# Reshaping a nanobody against UPF0235 protein GEU88_19510

We began with a 125-residue nanobody that had no well-defined position on its target, the UPF0235 protein GEU88_19510 from Actinomycetota. Every structure and outcome here was computed, and none came from an assay.

Target: MAEPDATIEVLVRPRAARDEVAGEHAGAIVIRVTAPPADGRANAAVRKLIAKRAGVAAGRVEIVRGQAARQKLVRVRGIEPGRLRSALLGYGTRQRPIRR

Starting nanobody, numbered sequentially rather than by an antibody scheme: QVQLQESGGGLVQAGGSLRLSCAASGRISSISLMGWYRQAPGKEREFVATIFSSGLTEYADSVKGRFTISRDNAKNTVYLQMNSLKPEDTAVYYCAAILSSGVYSKGNPSSYDYWGQGTQVTVSS

In silico complex, binder last:
């Protein structure tokens, strides 16, 4: 098994001013999206935002549970769990290559 | 630190049921998720099921519809109800936990912080 993967719980807050990661609540990553809740547009926005932050193609991001709910389980291939968490929360190492 | 203790394994006929338990003790307030993996002789440890503190769950395709993971927060215990057991379910079943990160790797068991000692499940035909 050569390719890393990471699975994380996401709490979606819809109808926001912009798509963004808005921190952490009760162990879940909070993601604000402009799209309305409970349809494919919110899910597409979540996948796109996570893929951008993780530095992977959008096809590597799958919502594995909660497609119609605000609480979602999201799997990302091509990134290790610690890097995914850091990339989403902005702690330590950034998504982009290290700048000195 | 955290200790995990599995129980409930045993020998069962195909088509039967077992319920596994995993009790967590120690510094358990920071456990963000718990799950079950299994390992048959000569095979790699494989994912079975995970439950988050929120109650969200994920299952391996091979057990979906037959196994149910649940938790009792008051007892800090996670259960695996295994129904319609098949001989291919024979394995040592391990409980695992991740503390603060809230992120796990389905494909890489070494991403888990703590493991139990395992409990044998044997399904005879």
């Amino acid at each position: 098994m050569a390719e890393p993967d990471a699975t994380i719980e996401v709490l979606v807050r819809p109808r926001a001013a912009r798509d963004e990661v808005a921190g952490e609540h009760a162990g879940a990553i909070v993601i604000r999206v402009t799209a309305p809740p409970a349809d494919g547009r919110a899910n597409a926005a979540v996948r796109k935002l996570i893929a951008k932050r993780a530095g992977v193609a959008a096809g590597r991001v799958e919502i594995v549970r909660g497609q119609a709910a605000r609480q979602k389980l999201v799997r990302v291939r091509g990134i290790e769990p610690g890097r995914l968490r850091s990339a989403l929360l902005g702690y330590g190492t950034r998504q982009r290559p290290i700048r000195r | 630190q955290v200790q995990l203790q599995e129980s409930g394994g045993g020998l069962v006929q195909a088509g039967g049921s077992l319920r596994l338990s995993c009790a967590a003790s120690g510094r358990i307030s920071s456990i963000s998720l718990m799950g079950w993996y299994r390992q048959a002789p000569g095979k790699e440890r494989e994912f079975v099921a995970t439950i988050f503190s929120s109650g969200l769950t994920e299952y391996a395709d091979s057990v979906k519809g037959r196994f149910t993971i649940s938790r009792d927060n008051a007892k800090n215990t996670v259960y695996l109800q295994m129904n319609s057991l098949k001989p291919e379910d024979t394995a040592v079943y391990y409980c695992a936990a991740i503390l603060s990160s809230g992120v796990y790797s389905k494909g890489n068991p070494s991403s888990y912080d703590y493991w139990g000692q395992g409990t044998q499940v044997t399904v005879s035909s």

Each round mutated the template, the best nanobody so far.

## Round 1

We opened with S105->K + S111->Y in CDR3, where neither serine had assignable contacts. Under these mutations, the predicted interface became weaker. The variant also lacked a clear position, so contacts offered no explanation.

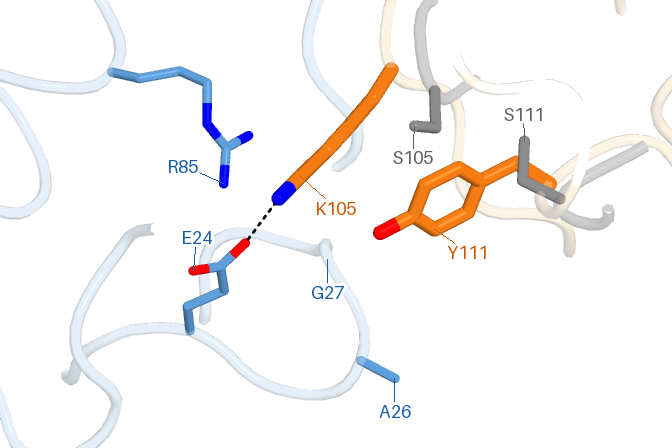
S105->K + S111->Y near target E24 and R85, old binder overlaid on the new pose, with old side chains gray, new ones orange and target residues blue. Only one of the repeated predictions is pictured each time, with dashes for its possible hydrogen bonds; the text goes by what most predictions agree on, which may be fewer bonds.

## Round 2

Again from the start came S54->F + V103->A, at two more positions without known partners. Predicted binding improved, making this the template.

Now the nanobody settled into place. In CDR2, F54 lay against target E9, L11, H25, A26, A28 and Q71, while A103 in CDR3 met target P81. The ring may have supplied an anchor, or alanine an easier fit.

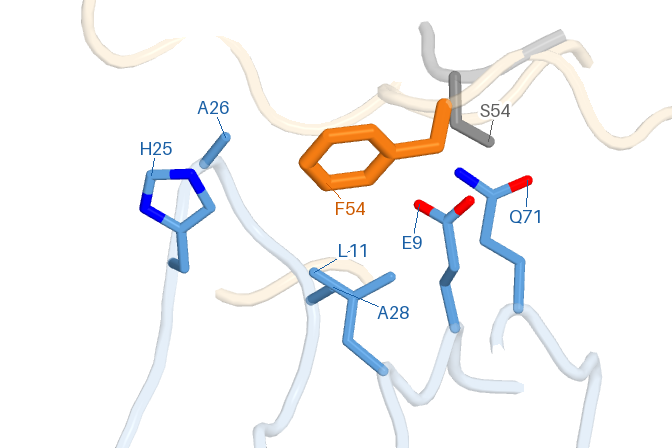
S54->F with target E9, L11, A28 and Q71.

## Round 3

S53->N + S105->K replaced serines that hydrogen-bonded to the target, S53 to E9 and A26, and S105 to D5. The modelled interaction suffered. The pose became uncertain, perhaps because longer side chains disturbed those bonds.

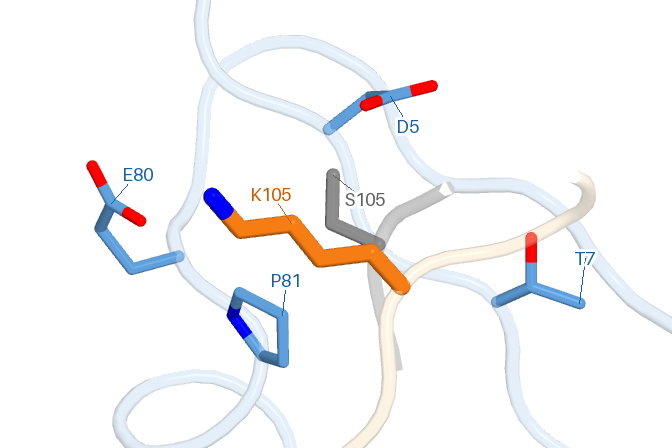
S105->K with target D5, T7, E80 and P81.

## Round 4

Next came F52->Y + Y104->F. F52 had touched target I8, E9 and L73, and Y104 had paired backbones with target T7. The prediction was that these mutations weakened binding.

F104 preserved the pairing, but Y52 lost target I8, and the binder's F54 and L56 shed contacts too. I suspect the added hydroxyl unsettled CDR2, though it was never tested alone.

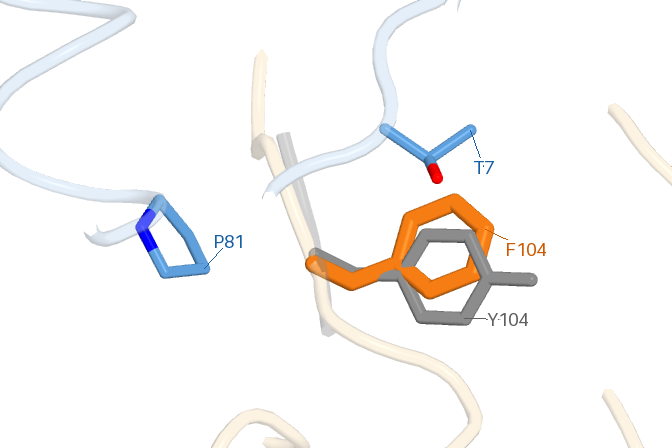
Y104->F with target T7 and P81.

## Round 5

S101->R + A103->V changed residues resting on target R85 and P81, respectively. In their presence, computed binding appeared diminished. No reliable pose remained; charge repulsion near target R85 or crowding by valine could have contributed.

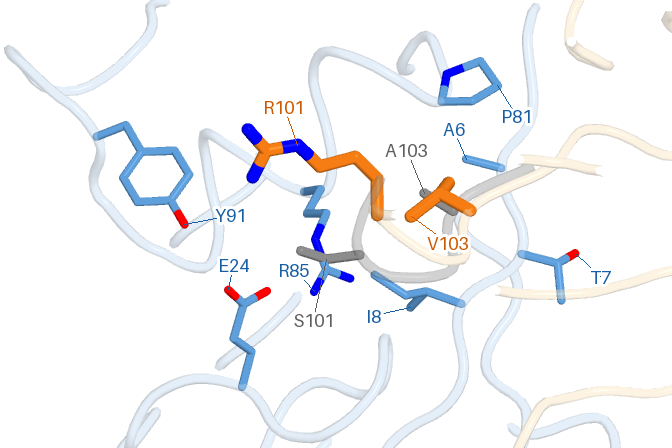
S101->R + A103->V with target I8, P81 and R85.

## Round 6

S101->Q + Y104->G altered the residues touching target R85 and T7. Under this pair, the predicted interface became much weaker. The nanobody lost its defined position, possibly because glycine loosened the backbone that had paired with the target strand.

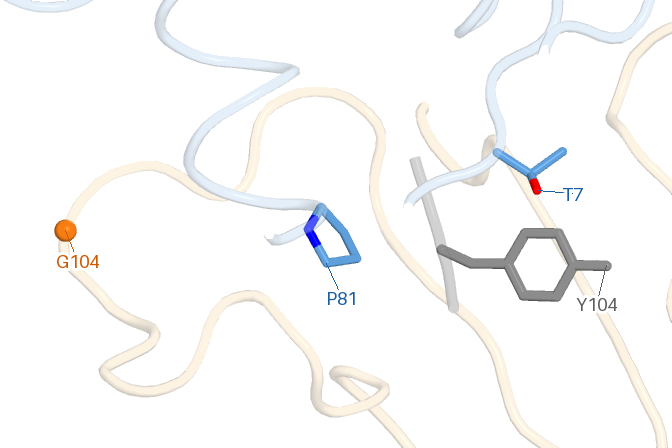
Y104->G, overlaid on the earlier pose, with target T7 and P81.

## Round 7

Then came L56->Q + G102->I + Y104->R. L56 had covered target Q71, K72 and L73, while the other two made backbone bonds to target G27 and T7. Predicted binding worsened sharply. With no dependable pose, the contacts could not tell us why.

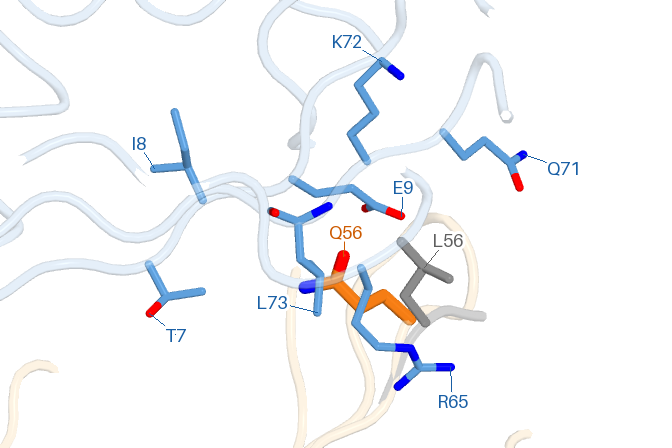
L56->Q, overlaid on the earlier pose, with target Q71, K72 and L73.

## Round 8

Still on the round 2 template, L56->F + S111->Y enlarged that same leucine and a serine with no consistent partner. The modelled interaction benefited greatly, and both mutations were carried forward.

F56 kept target Q71 through L73 and reached R65, while Y111 found target P81. Both rings plausibly buried surface that the smaller residues had left open.

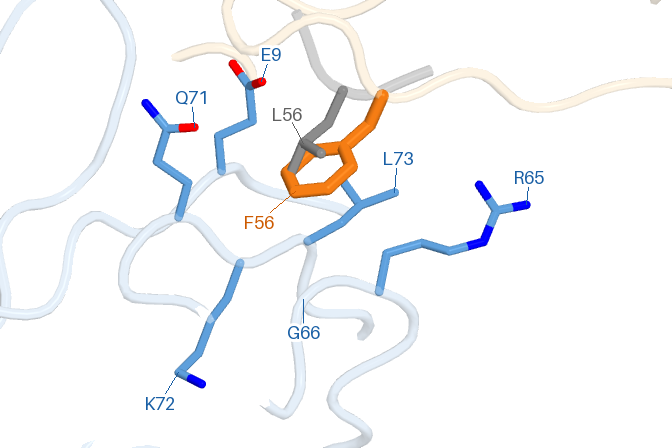
L56->F with target R65, Q71, K72 and L73.

## Round 9

Now consider G102->L + S105->D + K106->Y. G102 and K106 only grazed the target, whereas S105 hydrogen-bonded to target D5. The prediction was that the trio strengthened binding substantially, and it became the template.

L102 reached target E24, G27, R85 and L89, and Y106 leaned on target T7. Binder E58 switched its salt bridge from target R75 to R65. D105 sat close to the likewise negative target D5, so the added packing may have outweighed some repulsion.

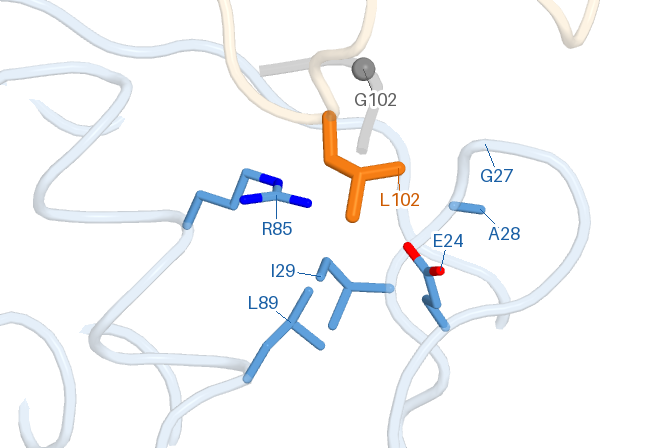
G102->L with target E24, G27, R85 and L89.

## Round 10

F54->A + L102->G removed the ring lying on target E9, A28 and Q71, along with that new leucine. In their presence, computed binding appeared diminished. A54 retained its backbone bond to target E9, but G102 merely brushed the surface. Lost packing at either site was the likely cost.

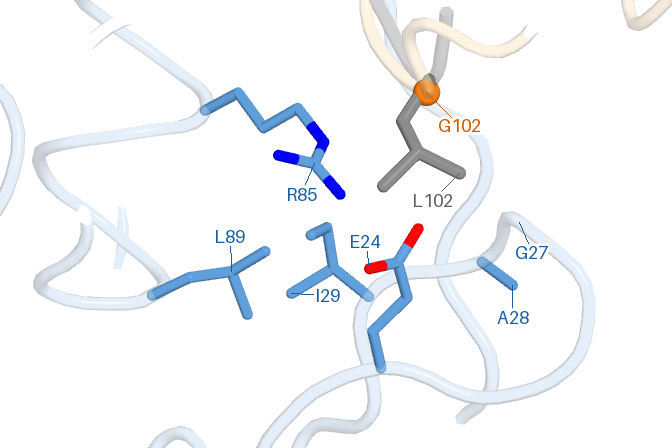
L102->G with target E24, G27, R85 and L89.

## Round 11

L102->G + A103->V again removed the leucine spanning target E24 and L89, and enlarged the alanine on target P81. Under these mutations, the predicted interface became weaker.

Yet G102 made backbone bonds to target E9 and G27, and V103 added target I8, I29, L84 and R85. Apparently these did not make up for the leucine, or valine brought strain of its own.

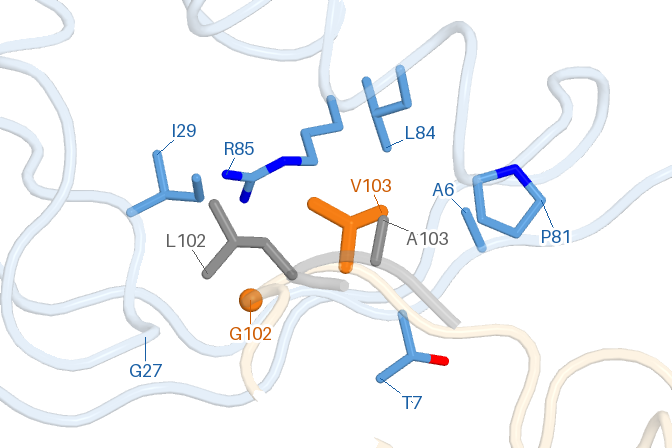
L102->G + A103->V with target G27, I29, P81 and R85.

## Round 12

S53->T + L102->F changed the serine bonded to target E9 and the leucine beside target R85. Predicted binding held about level, and the template stayed. Threonine preserved serine's bonds, while F102 also reached target I8, I29 and L88, suggesting room for a ring without any clear reward.

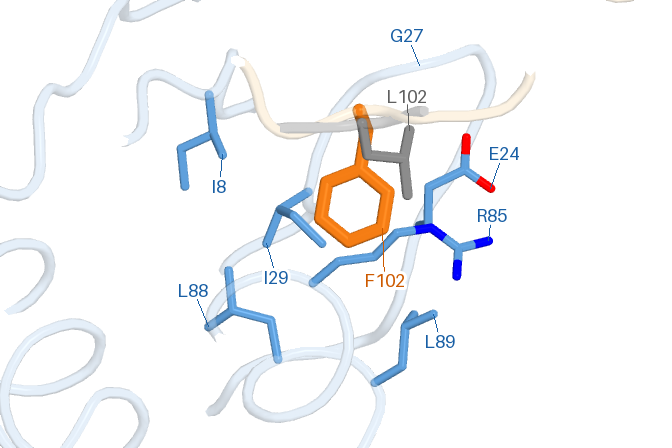
L102->F with target I8, I29, L88 and L89.

## Round 13

F52->R + F54->Q + F56->K replaced the CDR2 rings covering the target strands around E9 and L73. The modelled interaction suffered badly. No settled pose survived, suggesting that this patch, despite its charged residues, favored broad nonpolar cover.

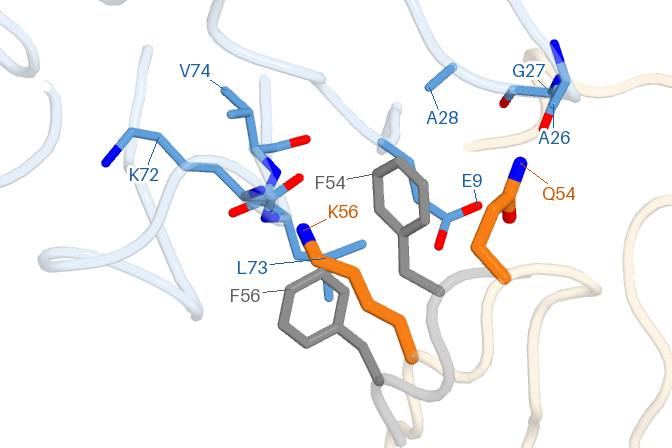
F54->Q + F56->K, overlaid on the earlier pose, with target E9, A28, K72 and L73.

## Round 14

F52->Q + L102->W exchanged the ring on target T7, E9 and L73 and the leucine on target R85 and L89. The prediction was that they weakened binding severely.

W102 made extensive contacts, including a hydrogen bond to target E24. But Q52 kept only target L73, and binder S53 and F54 lost their backbone bonds to target E9. Either mutation might have displaced CDR2.

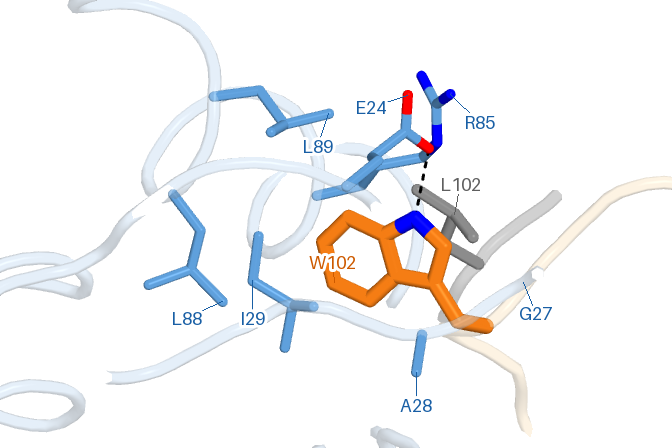
L102->W with target E24, I29, R85 and L88.

## Round 15

F54->S + A103->V restored the starting residues at sites touching target E9, A28 and Q71, and target P81. In their presence, computed binding appeared diminished.

S54 hydrogen-bonded to target E9 but lost the ring's packing, while V103 added target A6, I8, L84 and R85. This mirrored round 2, again without separating the ring's likely value from possible crowding by valine.

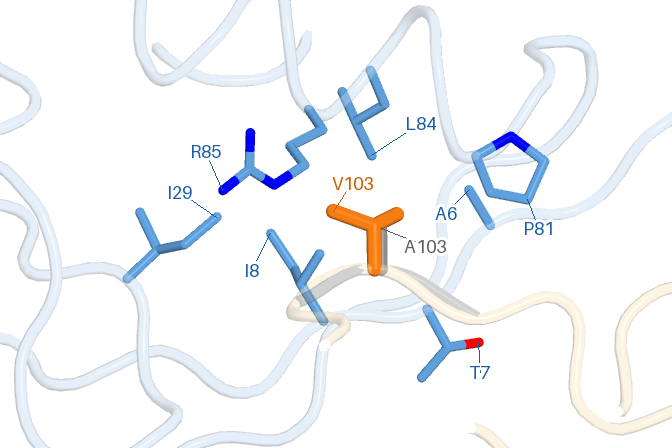
A103->V with target A6, I8, P81 and L84.

## Round 16

F54->N + A103->L + Y104->F revisited those sites, plus the tyrosine paired with target T7. Under these mutations, the predicted interface became far weaker. The nanobody had no clear placement, perhaps reflecting both the missing ring at 54 and bulk at 103.

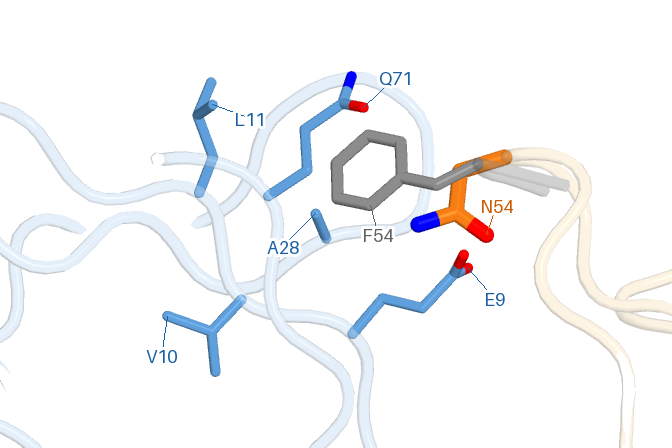
F54->N, overlaid on the earlier pose, with target E9, A28 and Q71.

## Round 17

E58->Y + L102->Y replaced the glutamate salt-bridged to target R65 and the leucine beside target E24. Predicted binding worsened markedly.

Y102 hydrogen-bonded to target E24, but Y58 found no lasting partner. Losing the salt bridge, or placing a hydroxyl in a partly nonpolar site, could explain the drop.

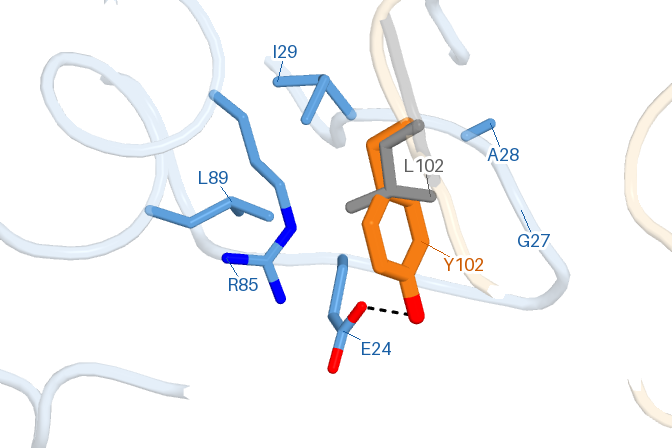
L102->Y with target E24, I29, R85 and L89.

## Round 18

S53->L + D105->H changed the serine bonded to target E9 and the aspartate beside target D5. The modelled interaction was essentially unaffected, and the template stayed.

H105 replaced the like-charge contact with a hydrogen bond. L53 lost the side-chain bond to target E9, kept the backbone one and touched target G27. Gains and losses may have cancelled.

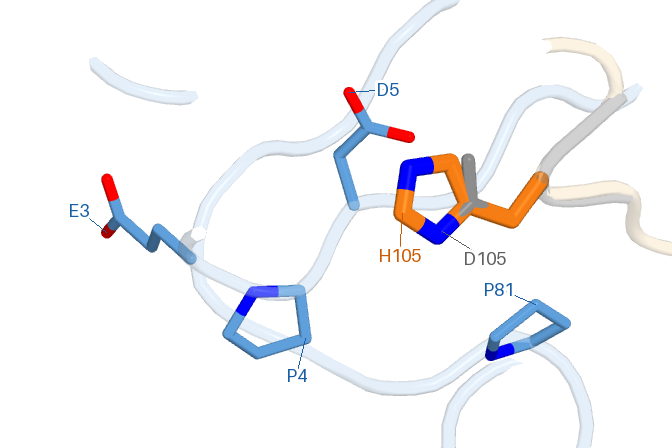
D105->H with target D5 and P81.

## What this target wanted

The best design came from round 9, with far better predicted binding than the start and a confidently modelled interface. It carried S54->F + L56->F + G102->L + V103->A + S105->D + K106->Y + S111->Y.

Final nanobody: QVQLQESGGGLVQAGGSLRLSCAASGRISSISLMGWYRQAPGKEREFVATIFSFGFTEYADSVKGRFTISRDNAKNTVYLQMNSLKPEDTAVYYCAAILSSLAYDYGNPSYYDYWGQGTQVTVSS

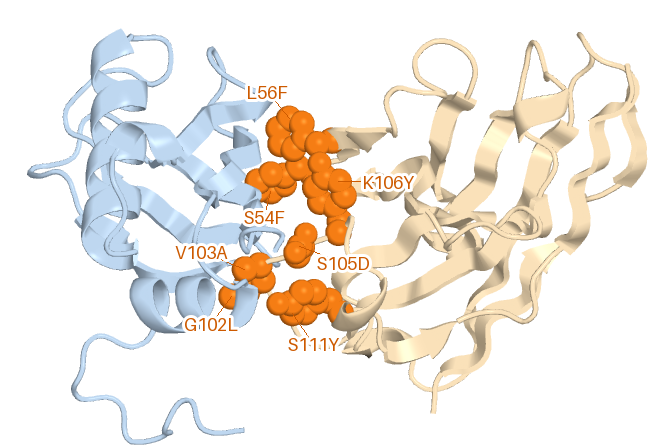
The final complex, target pale blue and binder pale orange, with side chains that differ from the start as orange spheres.

Mutations always came in groups, so the lessons for single positions remain inferences. In CDR2, the predictions favored phenylalanines at 52, 54 and 56 over the target strands, backbone bonds to target E9, and glutamate at 58 facing target R65. In CDR3, they favored leucine or phenylalanine at 102 against the target helix, a small alanine at 103, Y104 pairing backbones with target T7, and tyrosines at 106 and 111 on target T7 and P81. Binder positions 53 and 105 allowed some variety, although both variants with K105 fared worse.

The predictions disfavored designs with polar replacements for the CDR2 rings, larger residues at 103, or glycine, tryptophan or tyrosine in place of L102, even when those designs gained new contacts.